Substitutions in a nanobody designed against CbiX

The target is the cobalamin biosynthesis protein CbiX from Gammaproteobacteria: MKSNAMILAAHGSRLKSSNEEVAQLAAKLSQQLKQRFAQVEPAFLELSPPSIEDAIDNCVAAGHQQITVVPYFLAAGRHVKDDVPAIIAQAKQKYPDVDIELTQHLGLSTGLVDAVTGLLDSES

The starting binder is a nanobody (VHH): QLQLVESGGGLVQAGGSLRLSCTASGSADVMGWFRQGPGKEREFVAVIWDEDGRTYYVDSVKGRFTISRDNAKNTLYLQMNSLKSEDTAVYYCAARLNIYGRYDYWGKGTRVTVSS

Structure prediction before any mutation:
Amino acid sequence: MKSNAMILAAHGSRLKSSNEEVAQLAAKLSQQLKQRFAQVEPAFLELSPPSIEDAIDNCVAAGHQQITVVPYFLAAGRHVKDDVPAIIAQAKQKYPDVDIELTQHLGLSTGLVDAVTGLLDSES
Amino acid sequence: QLQLVESGGGLVQAGGSLRLSCTASGSADVMGWFRQGPGKEREFVAVIWDEDGRTYYVDSVKGRFTISRDNAKNTLYLQMNSLKSEDTAVYYCAARLNIYGRYDYWGKGTRVTVSS
């Protein structure tokens, strides 16, 4: 009986439509990755619920024993280099029996060049 | 050993409501509801933290189900509204004695059948 969760971790914005775009992406990922992850949730470093800390708490409370956190950031600023890793380190201390993994941020994806190139197509 | 006893299951028509109860023999930091539908794996439904009363729900029940807790009676509730046929399942109460533990304590379940 496997239960893996993914958290799509974004910065957060006062602009609700920006946060809704992140949530819609998480919903699409949940559908595409449903054989790999039982749950895909958005989370935000600031300005919108759920916080990354709360999203981890929610996944643990739902019974997930493996959590993969994906930073939805294009560039590695202080949030990617310091703040998100610190949150993950604290979560690992809080839940030593849960396997919590932090991936590299989206900007380092090997597919990023193709994604940008696709925006140049008139039909994307 | 913490003992959990569910009650309140039954047959109800789609669109109807039902309230489940779970009486615990002692206190727990985290209590929740899980369910297992016919031919399916057990799935998470809802959870409540004792310390601050925070709740969390699976998306499929959000807005329809409400988890609550009466600490004086050591009783957990699940108010289920706008029931759908896909809510048909055996519902299990589960508890973690502290927030760092696991769900080590489970009830035997109560059956909910939603007819169309």

The site centers on the target helix that carries D54, D57, N58, V60, A61 and A62, and on the loop that follows it, G63 to Q65. Beside them lie the target's strand residues Q39 and E41, its N-terminus, and its K94 and Y95. Numbering runs sequentially along each chain and follows no antibody scheme.

Every structure and binding outcome here is predicted, and none is measured. Each mutant is made from the best design so far, called the reference, and is compared with it. Substitutions are always in the binder.

1. What does R54->P do to the starting design? It is predicted to impair binding. Binder R54 forms salt bridges with target D54 and D57, whereas the mutant cannot be placed on the target with confidence. Proline removes the positive charge and restricts the backbone, and either effect could contribute.

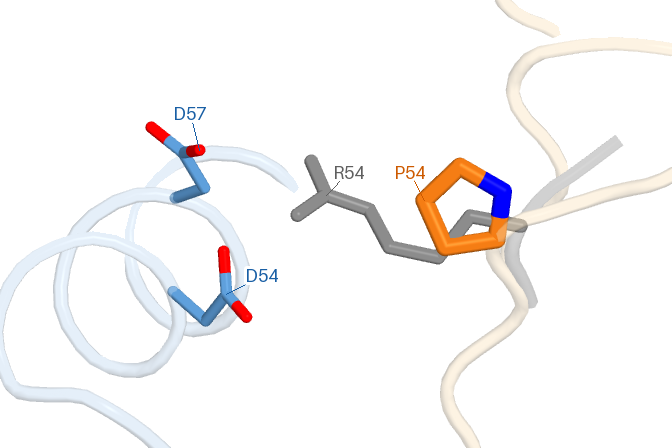
R54->P is shown on the reference pose near target D54 and D57, with the old side chain gray, the new one orange and target residues blue. These views use one predicted model apiece and draw its polar contacts as dashes; the text follows the consensus of the predictions, so the two can differ.

2. How does R96->K fare? Predicted affinity is much higher, and this mutant becomes the reference. Lysine keeps the hydrogen bond that arginine makes to the backbone of target V60, so the differences lie elsewhere. Binder E41 gains a hydrogen bond to the backbone of target K2, binder W49 packs against target N58, and binder Y56 against target E41, while binder R54 loses its salt bridge to target D57. The slimmer lysine may let the surrounding interface settle more closely.

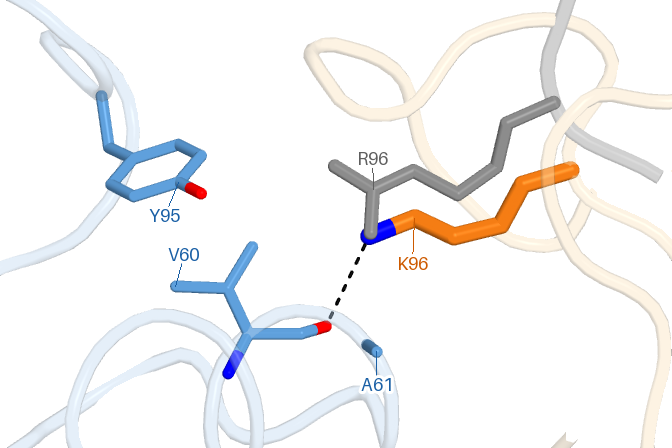
R96->K is shown with target V60, A61 and Y95.

3. What follows from Y56->F? The mutant is predicted to bind far worse. Binder Y56 hydrogen-bonds to target Q39 and E41 and lies against both, as well as target N58 and A62, linking strand and helix. With phenylalanine, no reliable pose emerges. Only the hydroxyl is removed, which suggests that its hydrogen bonds are central to this contact.

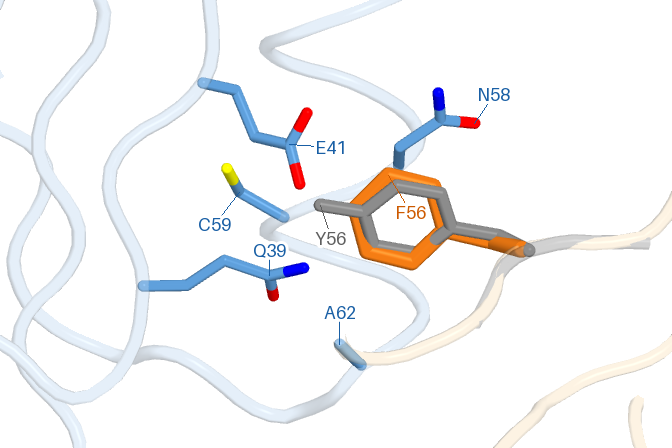
Y56->F is shown on the reference pose among target Q39, E41, N58 and A62.

4. How does W49->H affect the complex? It is predicted to destabilize it greatly. Binder W49 rests on target N58 and A61, about one helical turn apart, and the mutant has no dependable placement. Histidine's smaller, more polar ring probably cannot cover the same stretch of helix.

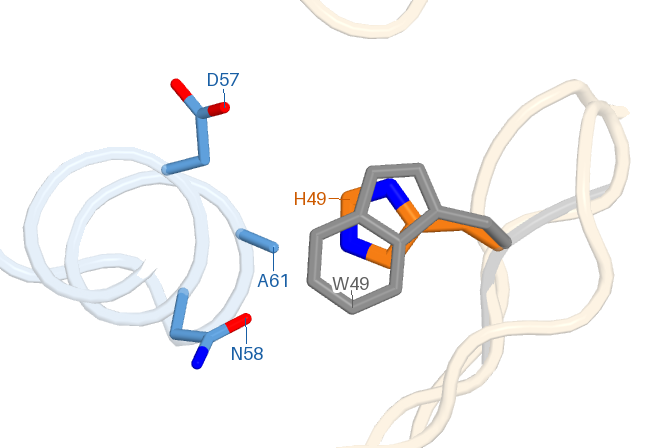
W49->H is shown on the reference pose beside target D57, N58 and A61.

5. What happens with R54->A? The mutant is a much poorer predicted binder, and its position on the target is uncertain. In the current reference, binder R54 has no consistent target contact, so the contacts do not explain the loss. Longer-range attraction to the acidic helix, or a role in shaping the binder's loop, is possible.

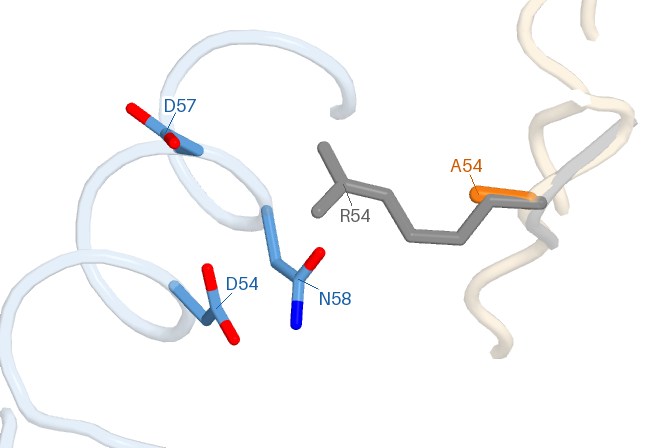
R54->A is shown on the reference pose near target D54, D57 and N58.

6. What is the effect of Y56->L? Predicted affinity is far lower. The tyrosine's hydrogen bonds to target Q39 and E41 and its packing along the helix give way to an uncertain binding mode. Leucine is hydrophobic but has neither ring nor hydroxyl, so it likely suits this partly polar surface poorly.

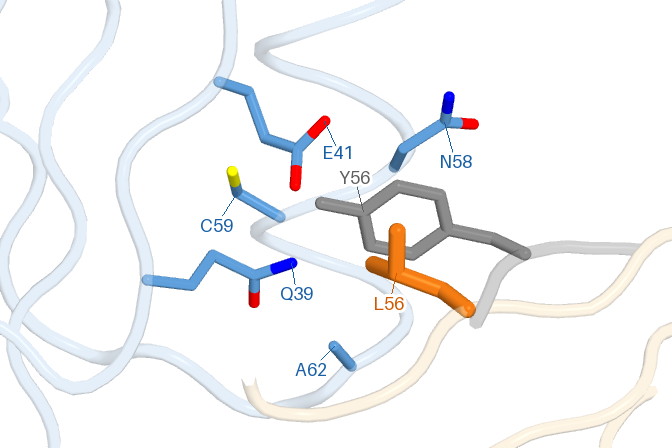
Y56->L is shown with target Q39, E41, N58 and A62.

7. How does W49->K compare with the reference? It is predicted to impair binding severely. No convincing arrangement replaces the one in which tryptophan covers target N58 and A61. Although the helix carries acidic residues, a flexible, positively charged chain appears to be no substitute for a broad, rigid ring here.

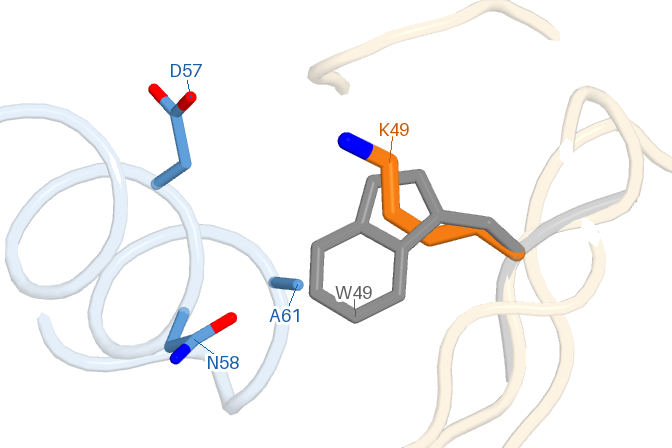
W49->K is shown on the reference pose beside target D57, N58 and A61.

8. What does Y100->I change? The mutant is predicted to bind better and becomes the reference, carrying K96 and I100. The tyrosine lies against target K94 and Y95, while isoleucine only grazes target K94. Contact shrinks, so it does not account for the gain, but an aromatic ring seems dispensable at this position.

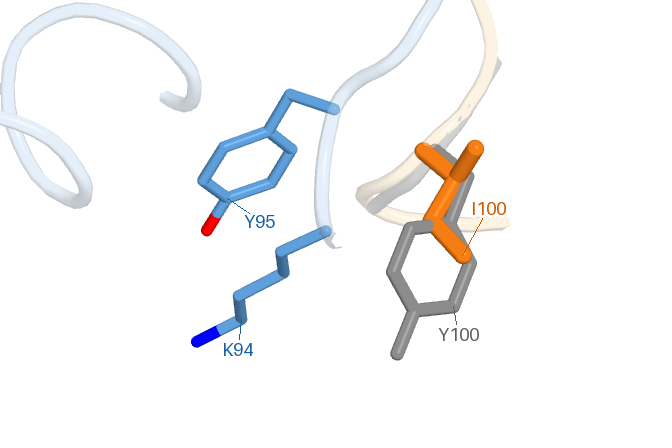
Y100->I is shown with target K94 and Y95.

9. What comes of W49->G + I100->L? The pair is predicted to destabilize the complex strongly, leaving no trustworthy pose. Glycine removes the side chain that covers target N58 and A61, and leucine replaces an isomer that scarcely reaches target K94. The other mutants at binder position 49 make the lost tryptophan the likelier cause, though this mutant does not separate the two.

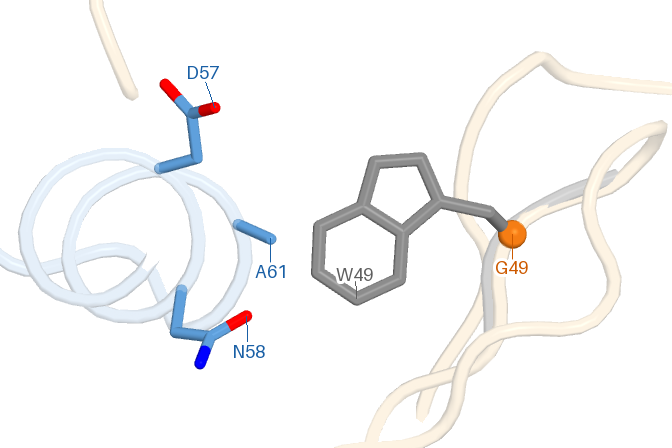
W49->G is shown on the reference pose near target D57, N58 and A61.

10. Does W49->Y alter predicted binding? Yes, the mutant is predicted to bind much worse. Where tryptophan sits on target N58 and A61, tyrosine yields no well-defined complex. Taken with the histidine mutant, this suggests that an aromatic ring alone is insufficient and that the size and shape of the indole matter.

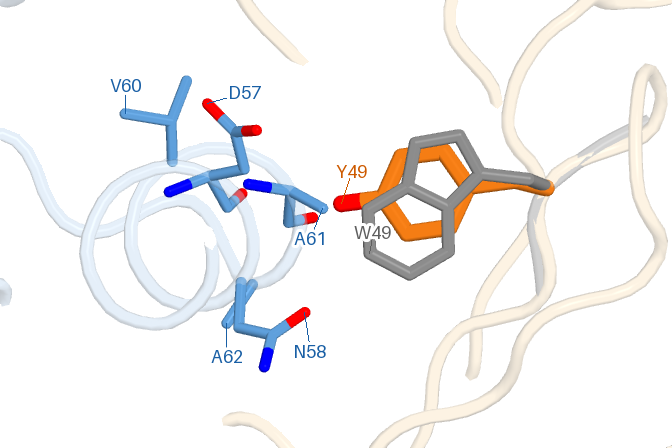
W49->Y is shown on the reference pose with target D57, N58, V60, A61 and A62.

11. How does Y56->W + R102->L fare? Predicted affinity is much lower, and the binder's placement becomes doubtful. Tryptophan is bulkier than tyrosine and lacks its hydroxyl, so it may fit poorly against target Q39 and E41. Binder R102 only brushes target Q65 in the reference, which points toward position 56, but a cost from the leucine cannot be excluded.

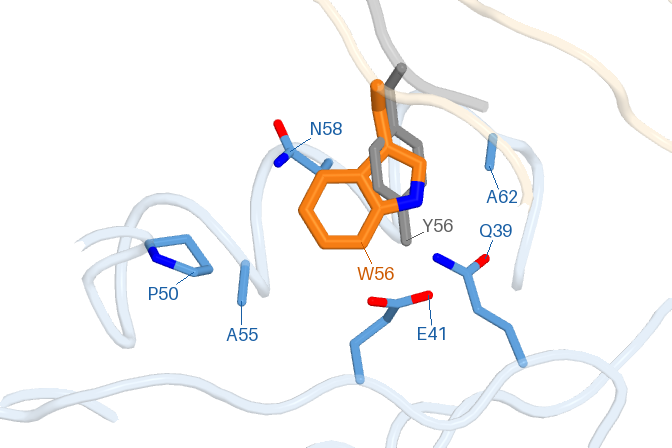
Y56->W is shown among target Q39, E41, P50, A55, N58 and A62.

12. What results from Y56->G + R102->K? This is a far poorer predicted binder, with no settled pose. Glycine gives up the ring and hydroxyl that join the target's strand and helix, while lysine keeps the charge of a residue at the fringe of target Q65. The substitutions are not isolated, but the result agrees with the earlier replacements of binder Y56.

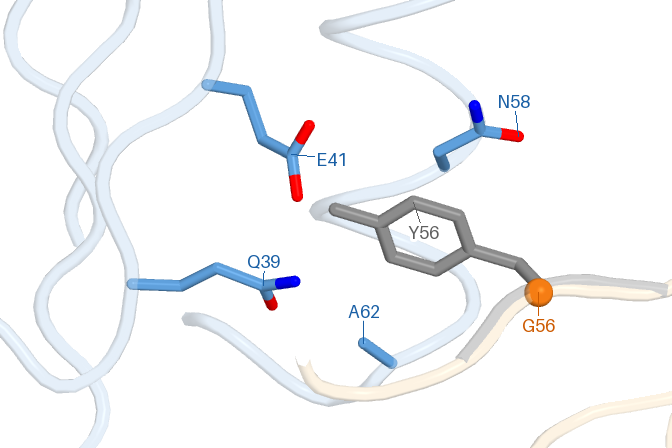
Y56->G is shown on the reference pose near target Q39, E41, N58 and A62.

13. What does Y103->D do? It is predicted to impair binding. Binder Y103 hydrogen-bonds to the backbone of target A61 and lies against target G63, whereas aspartate holds no lasting contact. Binder K96 also loses its bond to target V60. Binder W49 trades packing on target N58 for a hydrogen bond to it and packing on target D57, and binder D59 gains a hydrogen bond to target Q39. These gains apparently do not repay the lost hold on the end of the helix.

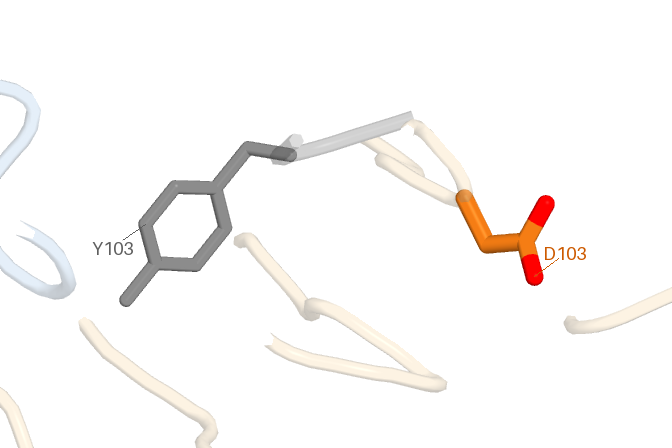
Y103->D is shown with the reference binder laid onto the mutant's pose.

14. How does the complex respond to K96->E? The substitution is predicted to destabilize it greatly, and no credible pose remains. Lysine donates a hydrogen bond to the backbone of target V60, as arginine does in the starting design. A charged glutamate cannot do so, and it is probably also disfavored by the carbonyl oxygens exposed at the helix's C-terminal end.

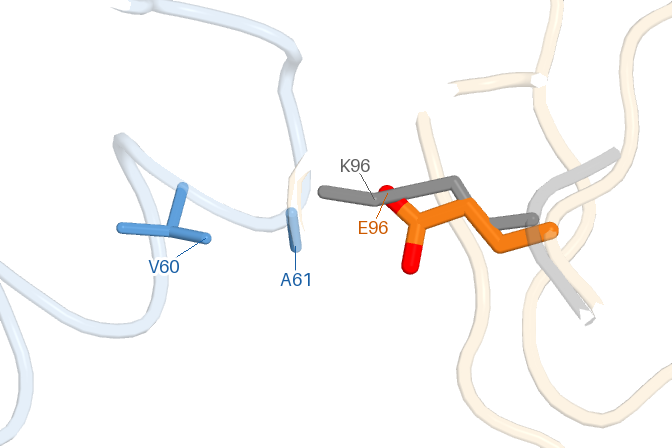
K96->E is shown on the reference pose beside target V60 and A61.

15. What is the effect of I100->K + R102->Q? Together they are predicted to improve binding, and both join K96 in the reference. Binder K100 packs against target K94 and Y95, where isoleucine only skims K94. Binder Q102 turns a marginal contact with target Q65 into a hydrogen bond. Lysine's long methylene chain offers reach, and two glutamine amides can pair as donor and acceptor, so either substitution or both may supply the gain.

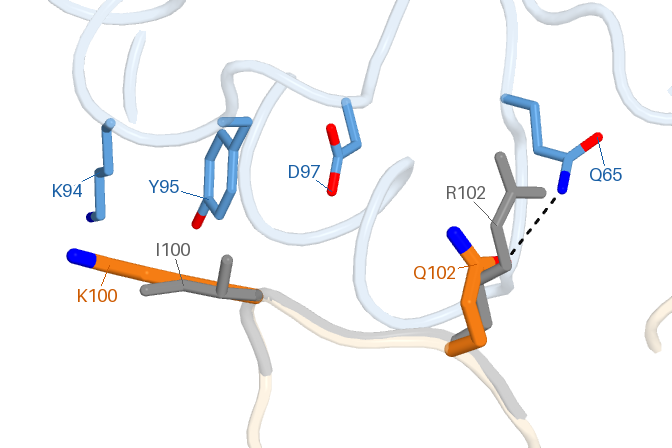
I100->K + R102->Q is shown with target Q65, K94, Y95 and D97.

16. What happens with R54->G + Y103->R? The mutant is predicted to bind far worse, and in a different pose. Binder R54 lightly touches target D54, D57 and N58, but the glycine ends up just within reach of target E20. Arginine at binder position 103 finds no stable partner in place of the tyrosine's contacts with target A61 and G63. Both positions are sensitive in single mutants, so both may contribute.

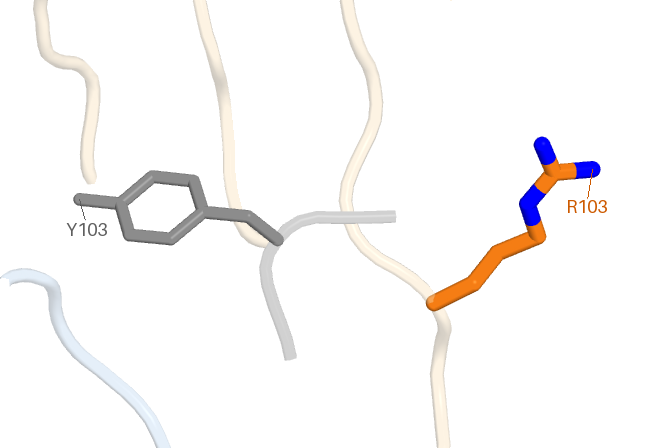
Y103->R is shown with the reference binder laid onto the mutant's pose.

17. How does R54->T + I99->K compare with the reference? Its predicted affinity is far lower. Threonine packs against target P49 in place of arginine's faint contacts with the helix. Binder I99 covers target V60 and A61, but lysine keeps no regular contact. Binder V30 also leaves target A61, and hydrogen bonds are lost from binder E41 to target K2 and from binder Y57 to target Q39. A charge likely suits the nonpolar patch poorly, although the loss of binder R54 may share the blame.

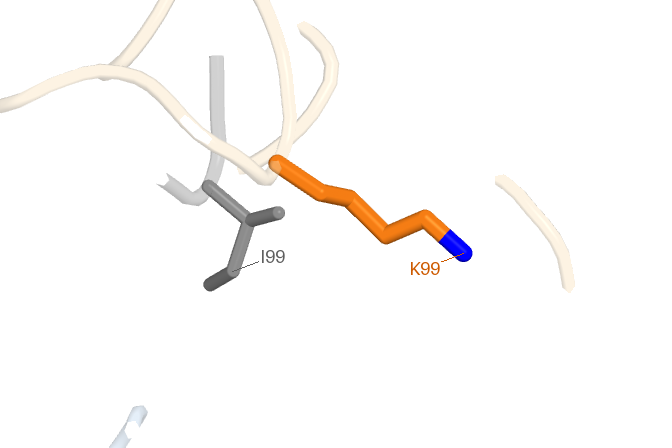
I99->K is shown with the reference binder laid onto the mutant's pose.

18. What follows from I99->K + Q102->R? The pair is predicted to impair binding heavily. Binder position 99 gives up target V60 and A61 for a glancing contact with target Y95, and arginine replaces the hydrogen bond to target Q65 with slight contacts to target Q65 and D97. Binder V30 comes off target A61 and binder K100 off target Y95, though binder R54 gains a hydrogen bond to target N58. Both mutants containing I99->K lose the same hydrophobic packing, which implicates that substitution without isolating it.

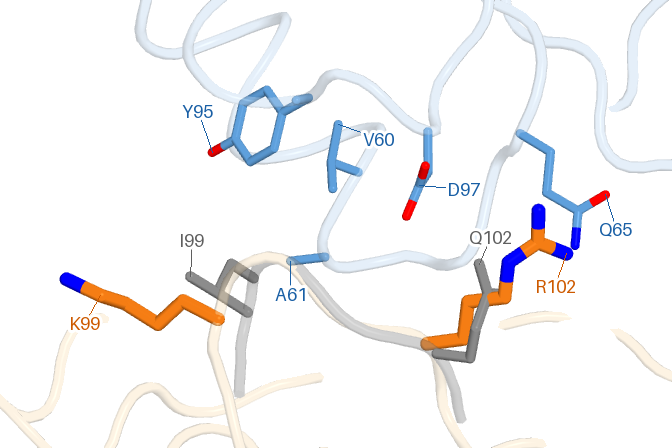
I99->K + Q102->R is shown with target V60, A61, Q65, Y95 and D97.

The best design overall is mutant 15, which differs from the start by R96->K + Y100->K + R102->Q. It is a far better predicted binder than the start, and its interface is modelled with confidence.

Its sequence is: QLQLVESGGGLVQAGGSLRLSCTASGSADVMGWFRQGPGKEREFVAVIWDEDGRTYYVDSVKGRFTISRDNAKNTLYLQMNSLKSEDTAVYYCAAKLNIKGQYDYWGKGTRVTVSS

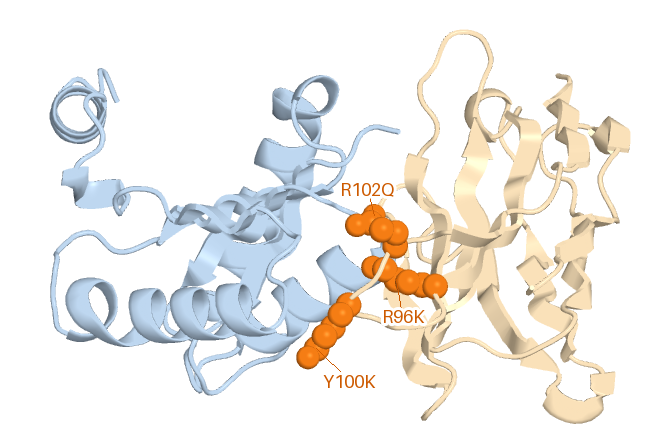
The whole final complex is shown with the target pale blue, the binder pale orange and the side chains that differ from the start as orange spheres.

Against this target, the predictions favor a binder that covers the small nonpolar residues at the end of the helix and hydrogen-bonds to the polar groups around them. They favor tryptophan at binder position 49, over target N58 and A61, and tyrosine at binder position 56, with its hydroxyl toward target Q39 and E41. Even close aromatic relatives are much poorer predicted binders. Binder V30, F44, V47 and I99 complete the hydrophobic cover of target V60 to A62, although only I99 is varied, and never alone.

For the exposed target backbone, the predictions favor hydrogen-bond donors: lysine over arginine at binder position 96, and tyrosine at 103. They also favor keeping binder R54, despite its sparse contacts. Binder position 100 allows more variety, and the best predicted combination pairs lysine there with glutamine at 102. The changes to avoid, by these predictions, are replacing binder W49, R54 or Y56, placing an acidic side chain at 96 or 103, and probably putting a charge at 99.